How does an antibody grip a surface where charged and greasy side chains sit side by side? Our site, on the UPF0102 protein Nmul_A0195 from Nitrosospira multiformis, combines an arginine-rich helix, a loop bearing a glutamate, and a scattering of leucines and aromatic rings. A binder has to cover the nonpolar parts without leaving buried charges unpaired.

Here is the target: MTLRLKGNQAERYAEAFLAGHRLVLVQRNYRCRFGEIDLIMRDGETLVFVEVRMRTNRNFGDAGSSITLSKQRKVVRAARHYLLSLRTEPCCRFDAVLLSGNEGRDIEWIRNAFDVNYS

And here is our starting antibody Fv: VH: QVQLQQSGPRLVRPSQTLSLTCAISGDSISSRGYMWSWIRQSPSRGLEWLGRTNYYSYWLNKYAVSVESRITVNPDTSRNQFTLQLNSVTPEDTALYYCARAKETELGIFYPDYWGQGTLVTVSS VL: QSALTQPASVSGSPGQSITISCTGTSSDVRNLNAVHWYQQHPDKAPKVLLYEDSKRPSGVSSRFSGSKSGNTASLTISGLQAEDQADYHCQSLLGLTTPVFGGGTKLTVL

Predicted complex (target, then binder):
Amino acid sequence: MTLRLKGNQAERYAEAFLAGHRLVLVQRNYRCRFGEIDLIMRDGETLVFVEVRMRTNRNFGDAGSSITLSKQRKVVRAARHYLLSLRTEPCCRFDAVLLSGNEGRDIEWIRNAFDVNYS
Amino acid sequence: QVQLQQSGPRLVRPSQTLSLTCAISGDSISSRGYMWSWIRQSPSRGLEWLGRTNYYSYWLNKYAVSVESRITVNPDTSRNQFTLQLNSVTPEDTALYYCARAKETELGIFYPDYWGQGTLVTVSS
Amino acid sequence: QSALTQPASVSGSPGQSITISCTGTSSDVRNLNAVHWYQQHPDKAPKVLLYEDSKRPSGVSSRFSGSKSGNTASLTISGLQAEDQADYHCQSLLGLTTPVFGGGTKLTVL
Repeated sequence: MTLRLKGNQAERYAEAFLAGHRLVLVQRNYRCRFGEIDLIMRDGETLVFVEVRMRTNRNFGDAGSSITLSKQRKVVRAARHYLLSLRTEPCCRFDAVLLSGNEGRDIEWIRNAFDVNYS
Repeated sequence: QVQLQQSGPRLVRPSQTLSLTCAISGDSISSRGYMWSWIRQSPSRGLEWLGRTNYYSYWLNKYAVSVESRITVNPDTSRNQFTLQLNSVTPEDTALYYCARAKETELGIFYPDYWGQGTLVTVSS
Repeated sequence: QSALTQPASVSGSPGQSITISCTGTSSDVRNLNAVHWYQQHPDKAPKVLLYEDSKRPSGVSSRFSGSKSGNTASLTISGLQAEDQADYHCQSLLGLTTPVFGGGTKLTVL
């Protein structure tokens, strides 16, 4: 029986993967009343808001569009809320890390995965 | 009706501190969903956001990177007002200074919906 | 140099419609956030006309309308009137939270 990754385990794998690419953890599981952010990482001077998604198959065509505009808006709104606590706004980006159910060893890292344009 | 009344000196010498006050009537500086901002206007740079203070469980401040090392924005809840201090001014800081209330939208974005009358501050020897 | 570009001036005759553009630079195309518009008469503070591209606060005439497509937002003034002669500023965000203004557009009513 092959165990699927649980949500917390998927986030830990994504964190370790990104740390291997020289990103530094700032915070896990930031929540506010408007939404949540799975990981907040630092890539040099850039603050990176990361959405972690676990999938059961490798159909990237379907899975690549699986982060809905509604979810993107919630993540962006949560990021704006997080930035309220900072004295100045660093450069920011939104990344996605997609994990396959094959023990989470198939990782797709999509830099700049979100468009912040709302209209 | 919300009104923002500005006060402060109109002439400041280079290297001194520019200080302005914005008094709020018709609203509380602690009201949720608002930010209290300073914006300046000059012929060469147009409108330029400088910084703001807002209340979310505690007072938070954010400043434009261009002035971050020289600016302080302070709330005063007892007088229902907030201040701008800009240190080490030069003639390039000569501008018309506005305070403003910024209102939160459903997108979590804030836009200035009420402005003070403006204070022209000249930095000159 | 501005992250938001507006024409320096626009003119029109009473009764006409005019449009003022506000364009993000190429570096900001994918980041042109919701756009707000302000009217500023001489010696007066700016007053909000539109927020979030096209929403009109209470008390603002329906002659003012807004739209956004791609990296360009537009303010349209229909039925132009003499009192519309003013400066117009667009405002958006640099990054996620930092306000940035366009250079302003002087509207002359002929």

Every structure here, and every gain, loss or lack of change, is a computational estimate rather than a measurement. Numbering runs sequentially along each chain, not by an antibody scheme. Binder residues carry the label VH or VL, and unlabelled residues belong to the target. We compare each mutant with the baseline, the best design so far.

## VH Y56S and VL T97K

We begin with VH Y56, which rests against the target's H81, and VL T97, which touches R80 and L83 and hydrogen-bonds to E89 through both backbone and side chain.

The mutant is predicted to bind worse, so the baseline stays. The serine only grazes L84, and the lysine meets E89 without those hydrogen bonds. The pose shifts, and VH framework bonds to the target backbone disappear. An opposite charge may be a poor substitute for well-placed hydrogen bonds, though either edit could be responsible.

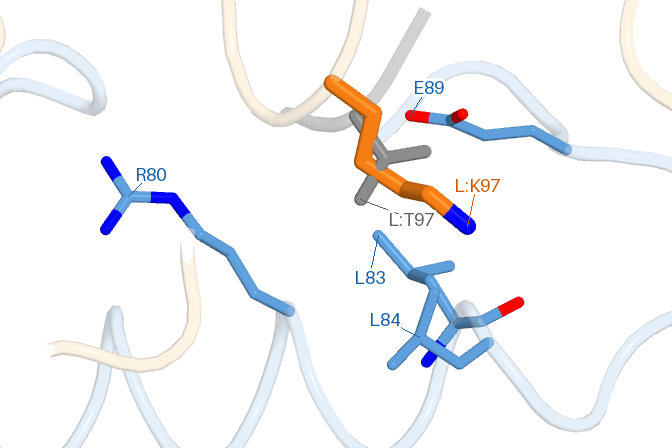
VL T97K beside R80, L83, L84 and E89, with the old side chain gray, the new one orange and target residues blue. Here and below, any dashes link polar atoms that lie close in one sampled model; the description keeps to bonds found in a majority of the models.

## VH N61Y/I109Y and VL T97R

VH N61 brushes L86 and R87, VH I109 leans on R80, and VL T97 holds E89 as before.

Predicted binding is worse, and we keep none of this. The arginine makes a salt bridge with E89 and a bond to the L83 backbone, VH Y109 stays against R80, and VH Y61 finds no steady partner. But the pose moves and VH K62 loses its bonds to L83 and L86, so the rearrangement may cost more than the salt bridge earns.

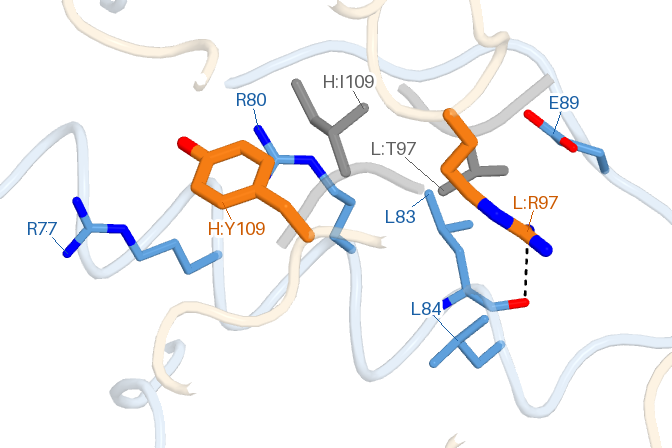
VL T97R and VH I109Y with target R77, R80, L83, L84 and E89.

## VL R30N/L32I

Now to CDR-L1, where VL R30 skims N112, D115 and N117, and VL L32 hardly reaches N117.

This pair is predicted to bind better and becomes the baseline. The asparagine has no lasting contact, but the isoleucine settles against V76, F94 and F114 while its backbone bonds to R80. Reaching that hydrophobic patch probably outweighs the VH contacts lost at R87, although removing the arginine may also help.

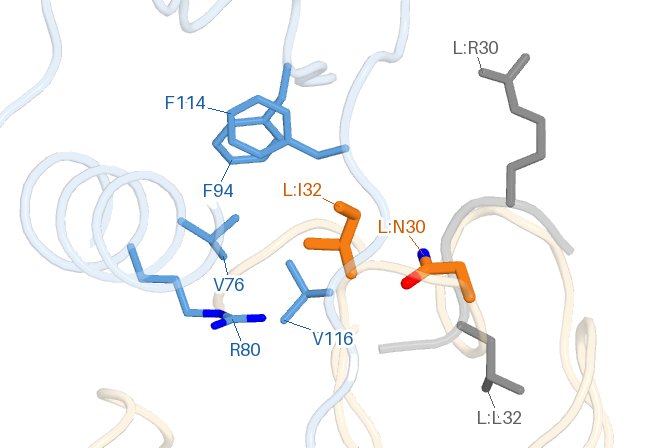
VL R30N/L32I with target V76, R80, F94, F114 and V116, the old binder laid onto the new pose.

## VL L93F/T97S

In CDR-L3, VL L93 lies against R80. VL T97 now touches L83 and L84 as well as bonding to E89.

The mutant is predicted to bind far worse and is dropped. Serine preserves the E89 hydrogen bonds but, lacking threonine's methyl group, gives up the packing. The phenylalanine has no stable contact. Lost nonpolar contact at both positions is a plausible cause.

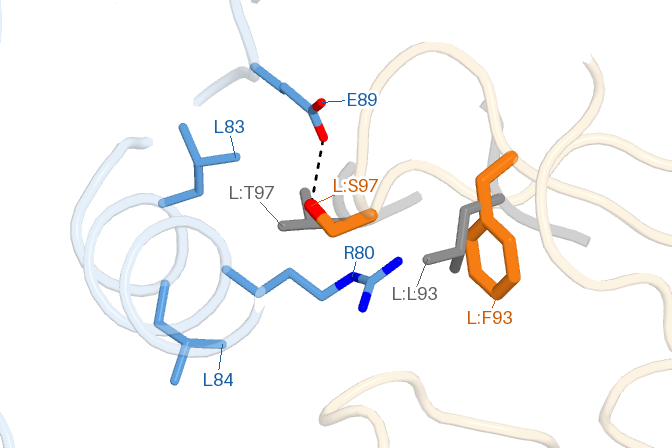
VL L93F/T97S near target R80, L83, L84 and E89.

## VL A34W/D53W

Here tryptophans replace VL A34 and VL D53, neither of which steadily touches the target.

The prediction is for worse binding, and the baseline stands. VL W34 reaches R80, while VL W53 remains unengaged. Meanwhile VL N33 loses its hydrogen bond to R80 and VL I32 leaves V76, which suggests that the added bulk disturbs its neighbours.

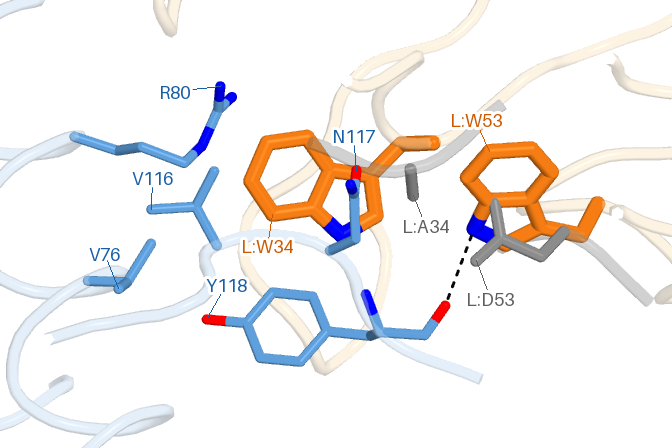
VL A34W/D53W with target V76, R80, V116, N117 and Y118.

## VL N33F/L96W

VL N33 hydrogen-bonds to R80. VL L96 nestles among L83, C92 and F94, with its backbone bonded to R80 and E89.

With both rings in place, the design is predicted to bind worse, so we discard it. The phenylalanine touches R80 and Y118, and the tryptophan extends to V76 and V116, but neither position now bonds to R80. Extra surface apparently fails to repay an arginine for its lost polar partners.

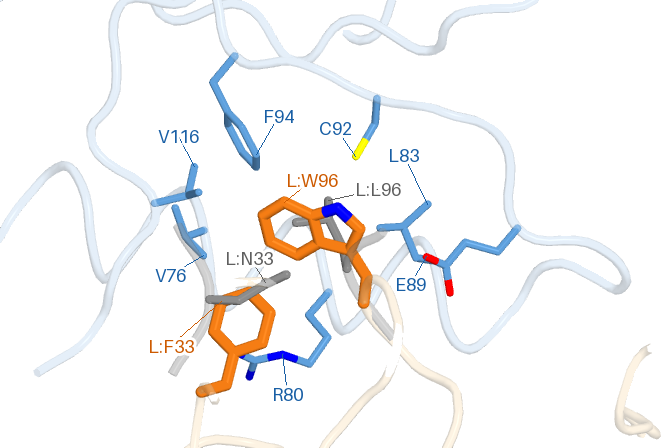
VL N33F/L96W among target V76, R80, L83, E89, C92, F94 and V116.

## VL I32L/L96F

This mutant restores leucine at VL I32, our contact with V76, F94 and F114, and puts phenylalanine where VL L96 meets L83, C92 and F94.

It is predicted to bind worse and is not kept. The leucine touches R73, V76 and V116 but loses both aromatic partners and the backbone bond to R80. The phenylalanine retains its backbone bonds and reaches V76 and Y118, yet leaves C92. Shape seems to matter here beyond greasiness alone.

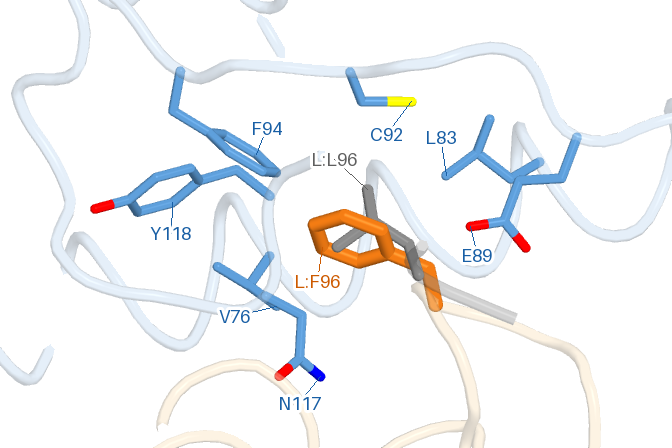
VL L96F with target V76, L83, E89, C92, F94, N117 and Y118.

## VH Y56I and VL G95K

In the current baseline, VH Y56 both touches and hydrogen-bonds to H81, while VL G95 just grazes E89.

The result is predicted to bind better, and both edits go forward. The isoleucine sits against S85. The lysine lies along E89 and bonds to its backbone, and VL T98 regains hydrogen bonds to E89. A firmer hold on this loop is the likely benefit, though we cannot separate the two edits.

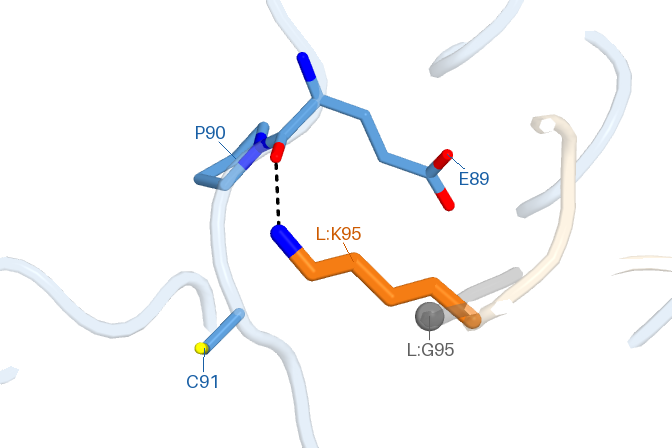
VL G95K beside target E89, P90 and C91.

## VH G108W/I109E and VL N31G

In CDR-H3, VH G108 makes only glancing contact with F34, R80 and L84, and VH I109 rests on R80. VL N31 touches N117.

This mutant is predicted to bind better, giving us a new baseline. In a shifted pose, the tryptophan spreads across F34, R77, R80, H81 and L84. The glutamate forms a salt bridge with R80 and a hydrogen bond to Y118, while the new glycine merely brushes V116 and N117. Covering the helix while pairing its arginine probably explains the gain, but all three edits arrive together.

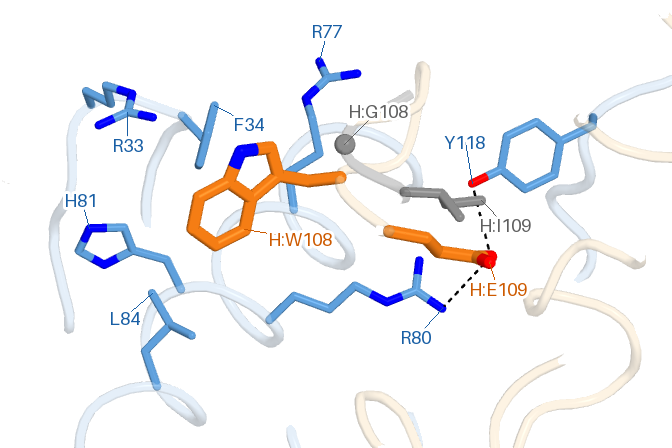
VH G108W/I109E with target R33, F34, R77, R80, H81, L84 and Y118, the old binder laid onto the new pose.

## VH T105I and VL I32T/E52D

VH T105 and VL E52 both touch Y118, the threonine adding a hydrogen bond. VL I32 sits against V76 and F94.

Predicted binding is far worse, and we keep the baseline. No reliable pose emerges, so there are no new contacts to interpret. On chemistry alone, we might suspect the lost hydroxyl and shortened acid beside Y118, or the polar group introduced at a hydrophobic patch.

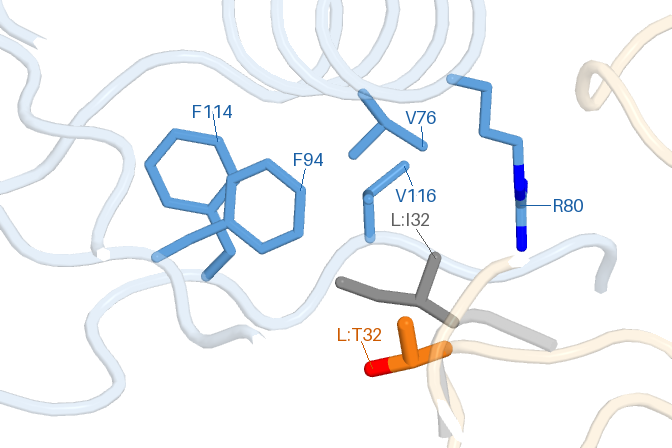
VL I32T with target V76, R80, F94, F114 and V116, the mutant laid onto the baseline's pose.

## VH L60D and VL G31Q

VH L60 leans on L84, and VL G31 lightly touches V116 and N117.

This one is predicted to bind about the same, so the baseline is unchanged. The aspartate scarcely reaches L84, the glutamine has no steady partner, and VH K62 moves a hydrogen bond from the backbone of L83 to that of L84. Both positions look tolerant, unless opposing effects cancel.

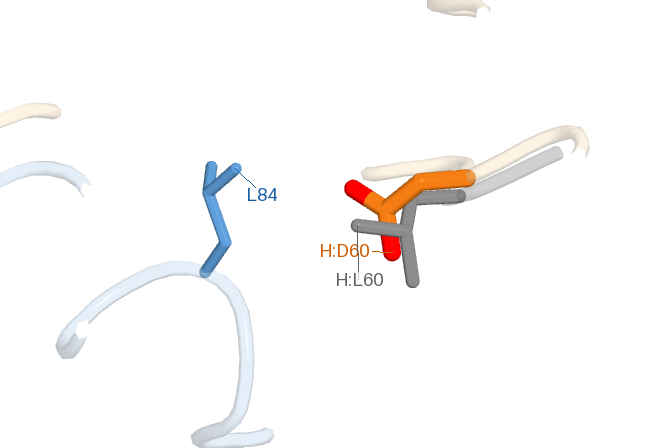
VH L60D next to target L84.

## VH R32G and VL N33R

VH R32 sits close to a like charge, the target's R33, while VL N33 hydrogen-bonds to R80.

The mutant is predicted to bind worse and is set aside. Glycine removes the close pair of positive charges, but the new VL arginine only skims R80, without the hydrogen bond. VH T105 and VH E106 also let go of Y118. Those losses presumably outweigh any relief from repulsion.

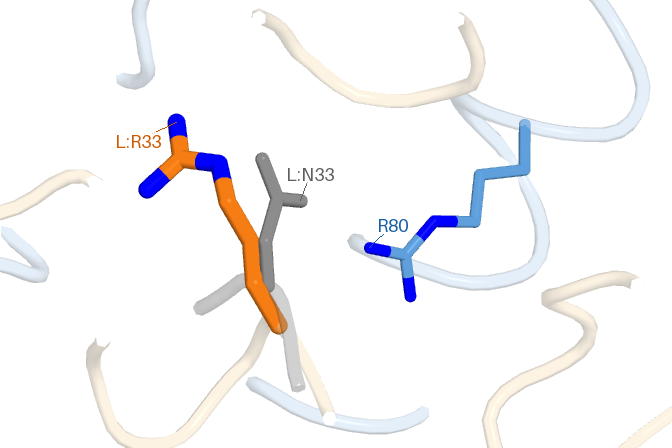
VL N33R next to target R80.

## VH W108L and VL L96M

VH W108 spans F34 and the helix from R77 to L84, and VL L96 sits among L83, C92 and F94.

We get worse predicted binding, and neither edit stays. Leucine keeps the tryptophan's partners except R77, while methionine keeps its predecessor's and also lies against R80. These modest local changes explain little, though the smaller VH side chain and the loss of VH T105's hold on Y118 may contribute.

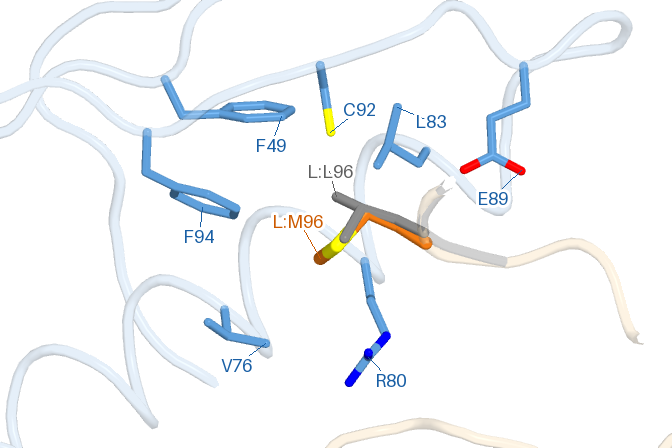
VL L96M with target F49, V76, R80, L83, E89, C92 and F94.

## VH E109D and VL T97R

VH E109 pairs with R80 and bonds to Y118. VL T97 touches R80 and L83 and bonds to E89.

This mutant is predicted to bind far worse, leaving the baseline in place. Its pose is too uncertain to read. Aspartate may be too short to serve both partners, and arginine may fit poorly in the threonine's place, but both ideas are conjecture.

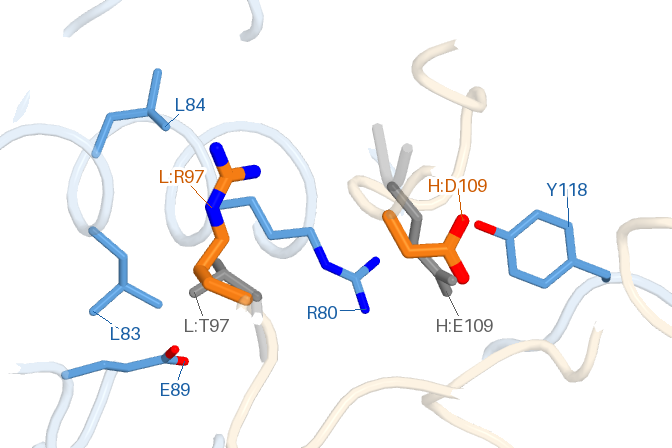
VL T97R and VH E109D with target R80, L83, L84, E89 and Y118, the mutant laid onto the baseline's pose.

## What this target wants

The best design combines VH Y56I/G108W/I109E with VL R30N/N31G/L32I/G95K. It is predicted to bind far better than the start, with a confidently modelled interface.

Here is its sequence: VH: QVQLQQSGPRLVRPSQTLSLTCAISGDSISSRGYMWSWIRQSPSRGLEWLGRTNYISYWLNKYAVSVESRITVNPDTSRNQFTLQLNSVTPEDTALYYCARAKETELWEFYPDYWGQGTLVTVSS VL: QSALTQPASVSGSPGQSITISCTGTSSDVNGINAVHWYQQHPDKAPKVLLYEDSKRPSGVSSRFSGSKSGNTASLTISGLQAEDQADYHCQSLLKLTTPVFGGGTKLTVL

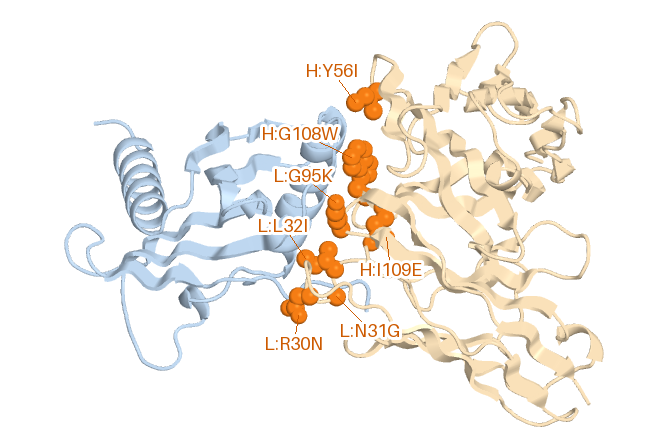
The whole final complex, target pale blue and binder pale orange, with side chains that differ from the start as orange spheres.

The predictions favor a binder organized around the target's R80. They give it a glutamate at VH 109, an asparagine at VL 33, and backbone hydrogen bonds from VH L107 and VL L96. Alongside, they favor a broad tryptophan at VH 108 over the helix and a threonine at VH 105 bonding to Y118.

At the hydrophobic patch around F94, they favor branched aliphatic side chains: isoleucine at VL 32 and leucine at VL 96. At E89, they favor hydrogen bonds from VL K95, VL T97 and VL T98, with VL T97 also touching L83. VH 60 and VL 31 appear more forgiving.

Because the edits always come in groups, the cautions are inferences too. The predictions disfavor aromatic rings at VL 33, VL 34, VL 93 and VL 96, long positive side chains at VL 33 and VL 97, and smaller replacements at VH 108, VH 109 and VL 97. They favor adding contact where it leaves the polar partners of R80 and E89 in place.